User: A phenylalanine near the end of Natronomonas NosL, a nitrous oxide reductase accessory protein, nestles against my minibinder's helices.

Target: MKRSRRVRSGRRPLLAAIASGASAAAAGCLGGTAEPTSDEAAGDAEEPTFPEHPVDEPRDPPAGRRCDGPCGMEPADYPDSNAQIAHAGGEGVFFDSVGCLVAYHHDPTFYDGPESDVENAWVRDFGTKELLDATAAFYVLDYDKERHEEVMAHNPKPFATREDAVAYVDSYDDLDEGDIVRFDAFGAEEAHRYRDYPLSDDRYPSTSRALPVKTLNRTFFDSTQLKR

Starting binder: MSLDEEIDEALRELRRIYRRLRRRFGPAEAYDRLHRMSLDWAMEYLNPEDYRRFRRRFMREVMGNIDPEDKREYFRRLGR

The two are predicted to dock like this:
């Protein structure tokens, strides 16, 4: 059911190489060349590359690829919860969990997705773990971060049938059938609540300021920040 | 200095901050605090385009490189 096996990929393979910059192969290690990433890399958005996707059918997420949405997990490591989108141009994007897919789907450009339109999406049934067409599923809007051990703490819960979604909400005092939605109900608010997608308000500055890295440590260790 | 250089410095510092958070609060709380508070911090200073670049690099280069056992502990405790 849940992937509970130990994933070794995060082991620092530092030993094998100088510095994990394992860039043992990376001659100049990333920072080696003075400015390879400085200014001329301004258009460094060397175009993101995306795995090929058959578009009309789901595929296995590629090993080693990080989530294409807001999280840093590897979807292949989460076979019980991973999700995916096919873009019309034949590009695949992959997520460790449905909450990351919901955020991405709301604004693929925000997450540097392919330029072609989203064509198909698949999510996993919370109970059976089978892939479902995302538009055919029923979703419970469950925001409780403590109810289940799941990747990214909380996600909508997809089900193949409404009957299964009803059984889920009936198991909990704080949920009811009003929390069951379809895929087209997901928008900016859900992307925000599940994955902190910025709501369209003016919280962002119109012009970026320098990042105050010298005081960043205070953000985490000032006594006022310790309050939950 | 360029945005990418500022991001490089921030990500190096955030990796050090993770290790301190982990010692103080354990891996699950450290993961959660680093994730939320780093993004809130960047959002105060960066316009949407620059924030997106920061978030992408942060998630892939810092959060994604956290030890898988620490991530598993996060799921056990805060997925609750």
């Amino acid at each position: 059911m849940k992937r509970s096996r130990r994933v070794r990929s995060g082991r620092r393979p530092l030993l094998a190489a100088i510095a994990s910059g394992a860039s043992a192969a990376a001659a100049g290690c990333l920072g080696g060349t003075a400015e390879p990433t400085s200014d001329e890399a301004a258009g460094d958005a060397e175009e993101p590359t995306f795995p090929e996707h058959p578009v009309d059918e789901p595929r296995d997420p590629p090993a080693g690829r990080r989530c294409d949405g807001p999280c840093g997990m590897e979807p292949a490591d989460y076979p019980d919860s991973n999700a995916q989108i096919a873009h019309a141009g034949g590009e695949g994007v992959f997520f460790d969990s449905v909450g990351c897919l919901v955020a991405y789907h709301h604004d693929p450009t925000f997450y540097d997705g392919p330029e072609s339109d989203v064509e198909n999406a698949w999510v996993r049934d919370f109970g059976t773990k089978e892939l479902l067409d995302a538009t055919a599923a029923f979703y419970v809007l469950d925001y409780d971060k403590e109810r289940h051990e799941e990747v990214m703490a909380h996600n909508p819960k997809p089900f193949a049938t409404r009957e299964d979604a009803v059984a889920y909400v009936d198991s909990y005092d704080d949920l009811d059938e009003g929390d069951i939605v379809r895929f087209d109900a997901f928008g900016a608010e859900e992307a925000h609540r599940y994955r902190d997608y910025p709501l369209s308000d003016d919280r962002y500055p119109s012009t970026s300021r320098a990042l105050p890295v010298k005081t960043l440590n205070r953000t985490f260790f000032d006594s006022t920040q310790l309050k939950r | 200095m360029s945005l990418d250089e500022e991001i490089d410095e921030a990500l190096r510092e955030l990796r050090r901050i993770y290790r301190r958070l982990r010692r103080r609060f354990g891996p699950a709380e450290a993961y959660d605090r680093l994730h939320r508070m780093s993004l809130d911090w960047a959002m105060e200073y960066l316009n949407p385009e620059d924030y997106r670049r920061f978030r992408r690099r942060f998630m892939r280069e810092v959060m994604g490189n956290i030890d898988p056992e620490d991530k598993r502990e996060y799921f056990r405790r805060l997925g609750r």

What does Glu73Asp/Leu78Lys do?

Reply: All structures and outcomes here are computed, with nothing measured in a lab. Binder Glu73 has no lasting contact, and Leu78 grazes target Lys145, Glu146 and Ala153. The variant is computed to be neutral, so the parent sequence stays. The pose shifts and Lys78 only brushes target Glu149, suggesting both positions are peripheral.

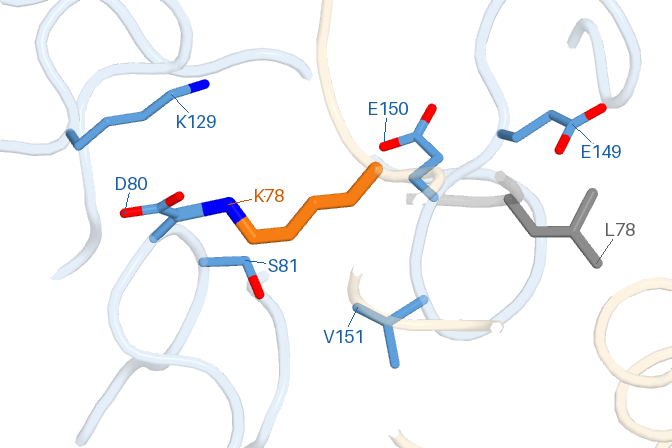
Leu78Lys near target Glu149 and Glu150, with the old binder overlaid on the new pose: old side chain gray, new orange, target blue. These views use one predicted model apiece and draw its polar contacts as dashes; the text follows the consensus of the predictions, so the two can differ.

User: And Arg52Lys/Phe54Leu?

Reply: Arg52 meets target Phe110, salt-bridges Asp112 and hydrogen-bonds Thr109's backbone; Phe54 skims target Leu211. These swaps are computed to be neutral. Lysine, also positive, preserves those interactions, while Leu54 remains marginal.

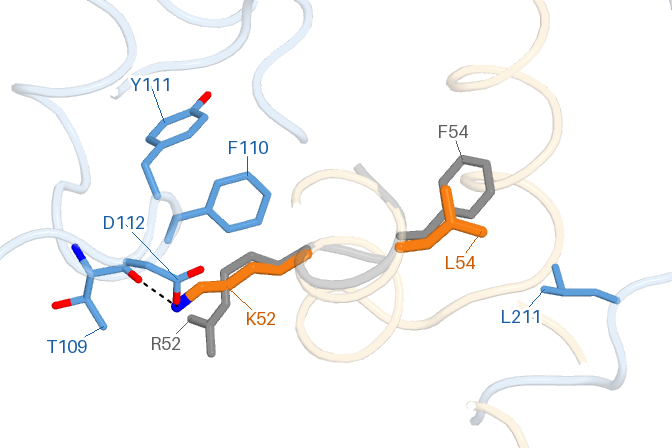
Arg52Lys/Phe54Leu with target Thr109, Phe110, Asp112 and Leu211.

User: Glu13Ala/Gly64Ala?

Reply: Glu13 rests on target Val213 and Leu216; Gly64 grazes target Arg66 and Gly72. No real change is computed. Ala13 loses most packing while Ala64 settles against target Arg66, possibly compensating.

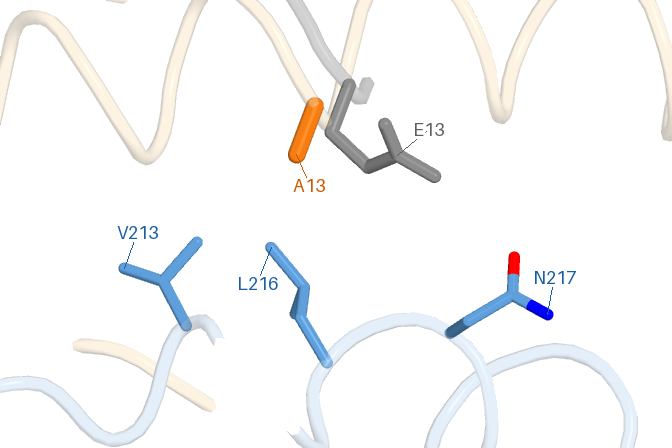
Glu13Ala beside target Val213 and Leu216.

User: What about Glu9Asp/Leu46Ala?

Reply: Glu9 touches target Val213, and Leu46, in a binder loop, meets target Leu211. The pair is computed to be strongly unfavorable. No reliable pose emerges; shortening Leu46 may remove a hydrophobic anchor, though either swap could contribute.

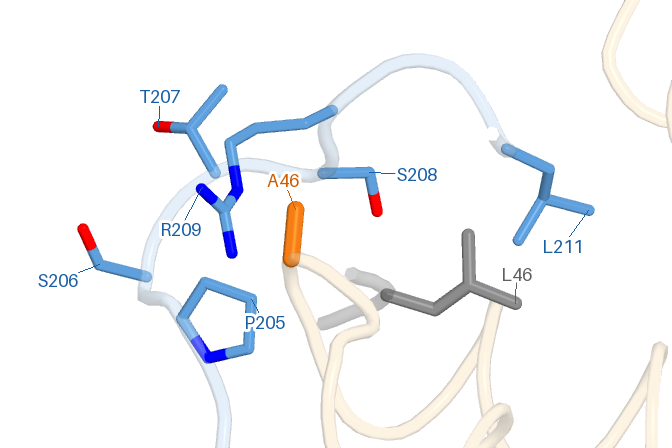
Leu46Ala overlaid on the earlier pose, near target Ser208, Arg209 and Leu211.

User: Arg52Trp/Arg60Glu?

Reply: Arg52 engages target Thr109, Phe110 and Asp112, and Arg60's backbone bonds to target Arg66. The computed effect is negligible. In a shifted pose, Trp52 lies against target Phe110 and Tyr111, while Glu60 only brushes Arg66. Aromatic packing may offset the lost salt bridge.

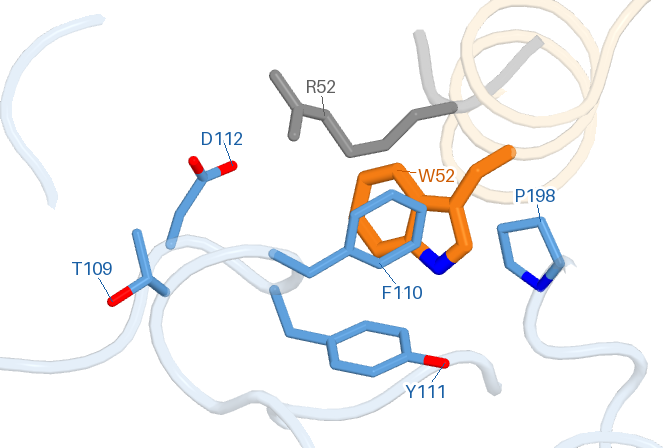
Arg52Trp with target Phe110, Tyr111 and Asp112.

User: Pro48Arg/Leu78Lys?

Reply: Pro48, starting helix 3, leans on target Tyr204; Leu78 makes only glancing contacts. This variant is computed to be favorable and becomes the parent sequence. Arg48 salt-bridges target Asp107 and Asp201, hydrogen-bonds Tyr197 and lies against Phe110 and Tyr204. Lys78 has no lasting contact and appeared in a neutral variant, so arginine's fit to this acidic, aromatic patch is the likelier cause.

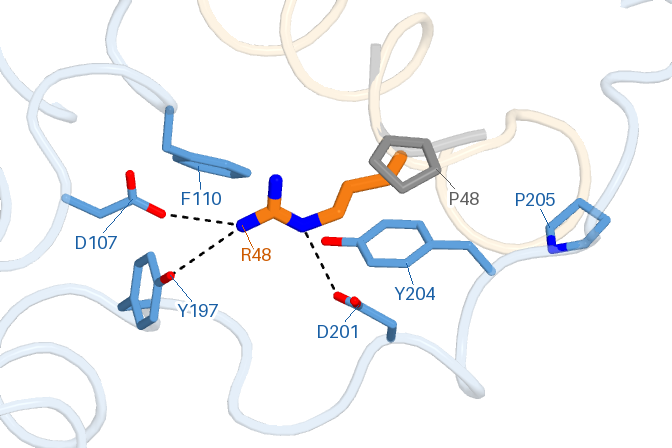
Pro48Arg among target Asp107, Phe110, Tyr197, Asp201 and Tyr204.

User: How does Leu46Ser/Arg72Asn fare?

Reply: Leu46 sits against target Leu211, while Arg72 has no stable partner. The result is computed to be very unfavorable. The binder docks differently, with Ser46 disengaged and Asn72 bonding to target Met152's backbone. As with alanine, losing hydrophobic bulk at position 46 is a plausible cause, though neither variant isolates it.

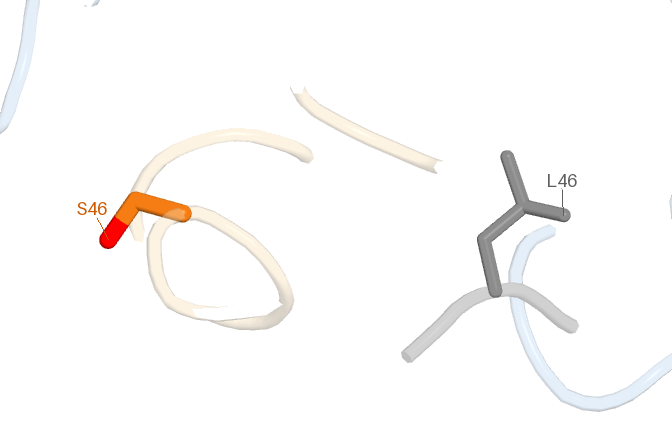
Leu46Ser, with the old binder overlaid on the new pose and no target residue close enough to draw.

User: Glu6Trp/Arg20Ile?

Reply: In helix 1, Glu6 touches target Ala210 and hydrogen-bonds Leu211's backbone; Arg20 bonds to target Asn217 and touches Phe221. Together the swaps are computed to be unfavorable. Trp6 and Ile20 rest on target Leu211 and Phe221 respectively, but packing apparently cannot replace the hydrogen bonds.

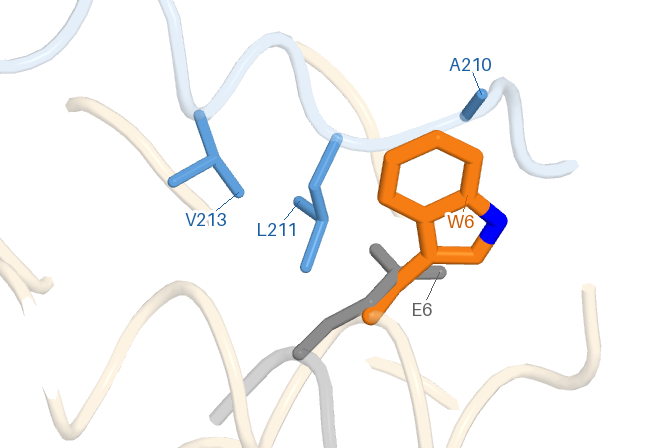
Glu6Trp beside target Ala210, Leu211 and Val213.

User: Asp40Asn/Phe75Val?

Reply: Asp40 skims target Arg203; Phe75, in helix 4, covers target Met73, Glu150, Val151 and Met152. This is computed to be unfavorable. Asn40 stays marginal, while Val75 reaches just target Tyr78 and Val151, probably too small to replace the ring.

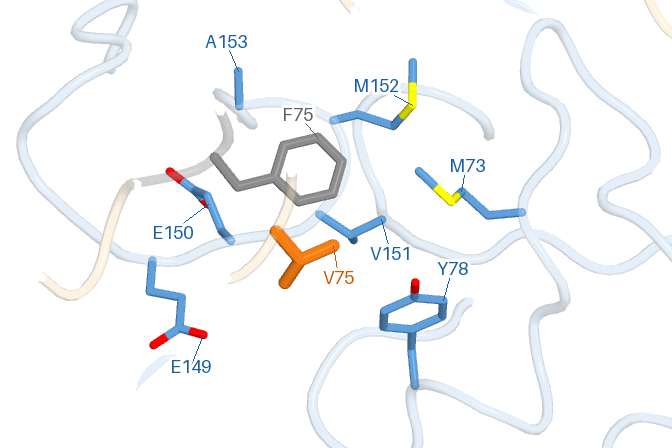
Phe75Val with target Met73, Tyr78, Val151 and Met152.

User: And Arg20Asp/Met59Tyr?

Reply: Arg20 engages target Asn217 and Phe221; Met59, in helix 3, touches target Cys71. The variant is computed to be strongly unfavorable. Asp20 keeps Phe221 but loses the Asn217 bond, while Tyr59 contacts target Pro70 and Cys71, bonding to Pro70's backbone. The lost bond or the rigid ring could be responsible.

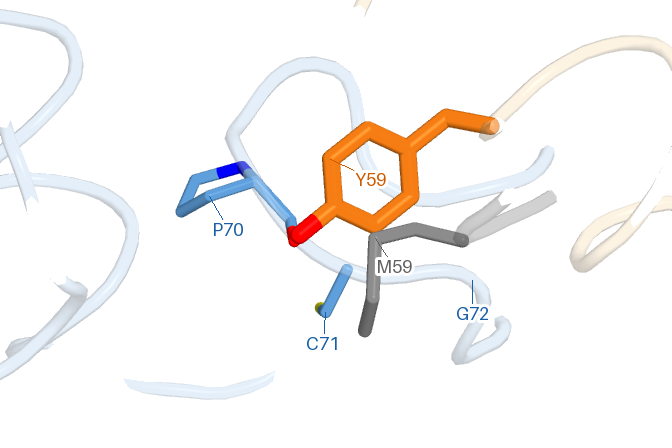
Met59Tyr against target Pro70, Cys71 and Gly72.

User: Ala10Trp/Arg48Tyr?

Reply: Ala10 grazes target Val213 and Leu216; Arg48 bridges target Asp107 and Asp201. The computed outcome is unfavorable. The pose shifts, and Tyr48 trades the salt bridges for contacts around target Pro198. Trp10 takes over target Ala210, Leu211 and Val213 from binder Glu6 and Glu9. Both lost charge pairing and crowding may matter.

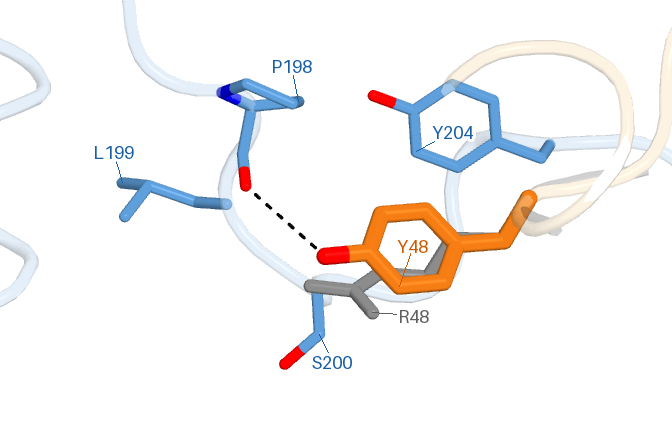
Arg48Tyr near target Pro198 and Tyr204, with the old binder overlaid on the new pose.

User: Met37His/Met59Tyr?

Reply: Met37, in helix 2, lies on target Thr219 and Phe220; Met59 meets target Cys71. This pairing is computed to be highly unfavorable. In a shifted pose, His37 retains only Phe220 and Tyr59 moves to target Pro70. Both Tyr59 variants fare badly, hinting that flexible methionine fits better, but each includes another swap.

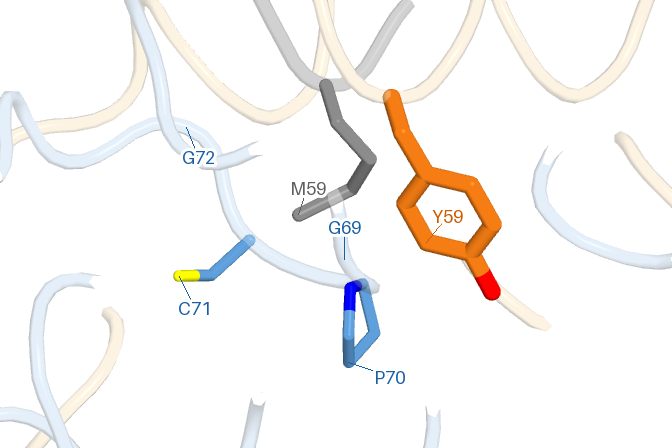
Met59Tyr beside target Gly69, Pro70 and Cys71.

User: What about Ala10Leu/Gly79Asn?

Reply: Ala10 lightly touches target Val213 and Leu216, and Gly79 skims target Glu146. These are computed to be unfavorable together. Asn79 finds no lasting partner; Leu10 meets target Val213, but binder Glu6 loses its contacts. As with tryptophan, bulk at position 10 seems to displace a neighbor.

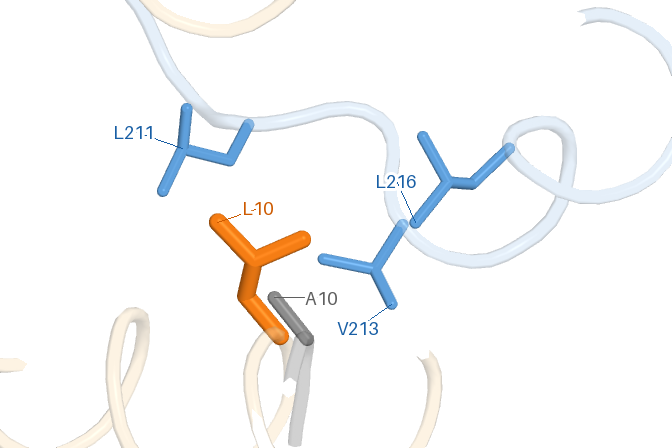
Ala10Leu with target Leu211, Val213 and Leu216.

User: Glu6Gln/Gly79Arg?

Reply: Glu6 meets target Ala210 and Leu211's backbone; Gly79 grazes target Glu146. Computed to be favorable, this variant becomes the parent sequence. Gln6 keeps the backbone hydrogen bond, and Arg79 merely brushes target Glu146 and Arg147. The contacts don't explain the gain, though a more positive binder may suit this acidic target.

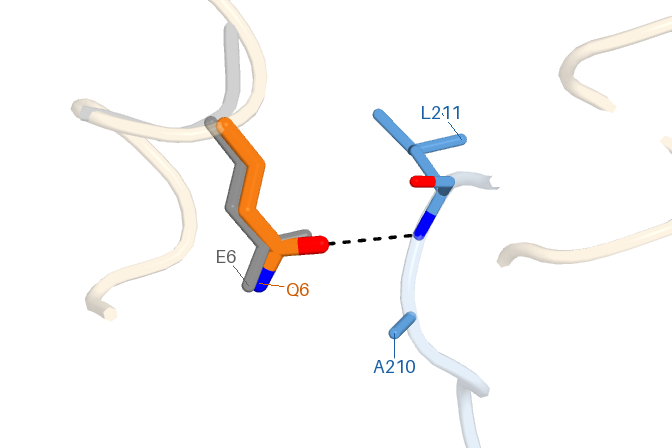
Glu6Gln beside target Ala210 and Leu211.

User: Arg36Phe/Trp41Tyr?

Reply: In helix 2, Arg36 has no stable contact, while Trp41 spans target Leu211, Pro212, Val213 and Leu216. The change is computed to be strongly unfavorable. Phe36 stays unengaged, Tyr41 misses Val213, and the shifted binder loses some packing against target Phe220 and Phe221. The smaller ring is the likelier cause.

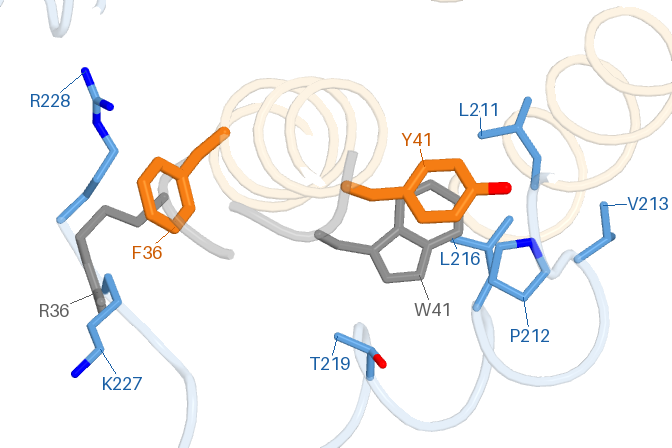
Arg36Phe/Trp41Tyr with target Leu211, Pro212, Val213 and Leu216.

User: Which design comes out best?

Reply: The one carrying Glu6Gln/Pro48Arg/Leu78Lys/Gly79Arg, which is computed to be far more favorable than the start, with a confidently predicted interface.

Final binder: MSLDEQIDEALRELRRIYRRLRRRFGPAEAYDRLHRMSLDWAMEYLNREDYRRFRRRFMREVMGNIDPEDKREYFRRKRR

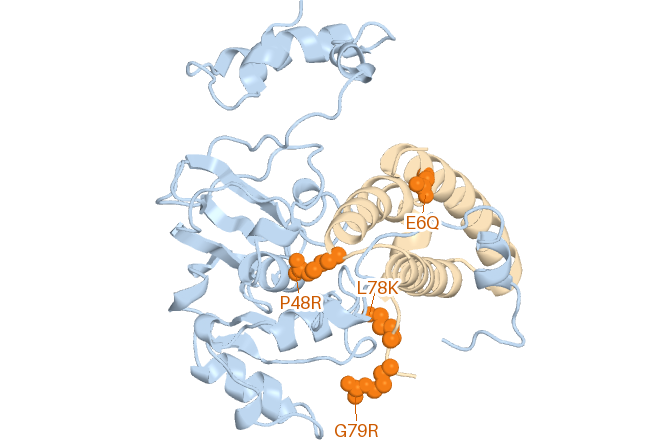
The final complex, target pale blue and binder pale orange, with changed side chains as orange spheres.

User: What does this target want from a binder?

Reply: The predictions favor a hydrophobic face against target Leu211 through Phe221: binder Trp41 and Leu46 near the start of that stretch, and Leu14, Ile17, Leu21, Leu34 and Met37 around target Phe220. They also favor hydrogen-bonding side chains at binder positions 6 and 20, arginine at 48 for target Asp107 and Asp201, methionine at 59 against target Cys71, and phenylalanine at 75 over target Val151. Binder position 52 tolerates lysine or tryptophan.

They argue against enlarging binder Ala10, shrinking Trp41, Leu46 or Phe75, and placing tyrosine at 48 or 59. Because the swaps come in pairs, each single-position preference remains an inference.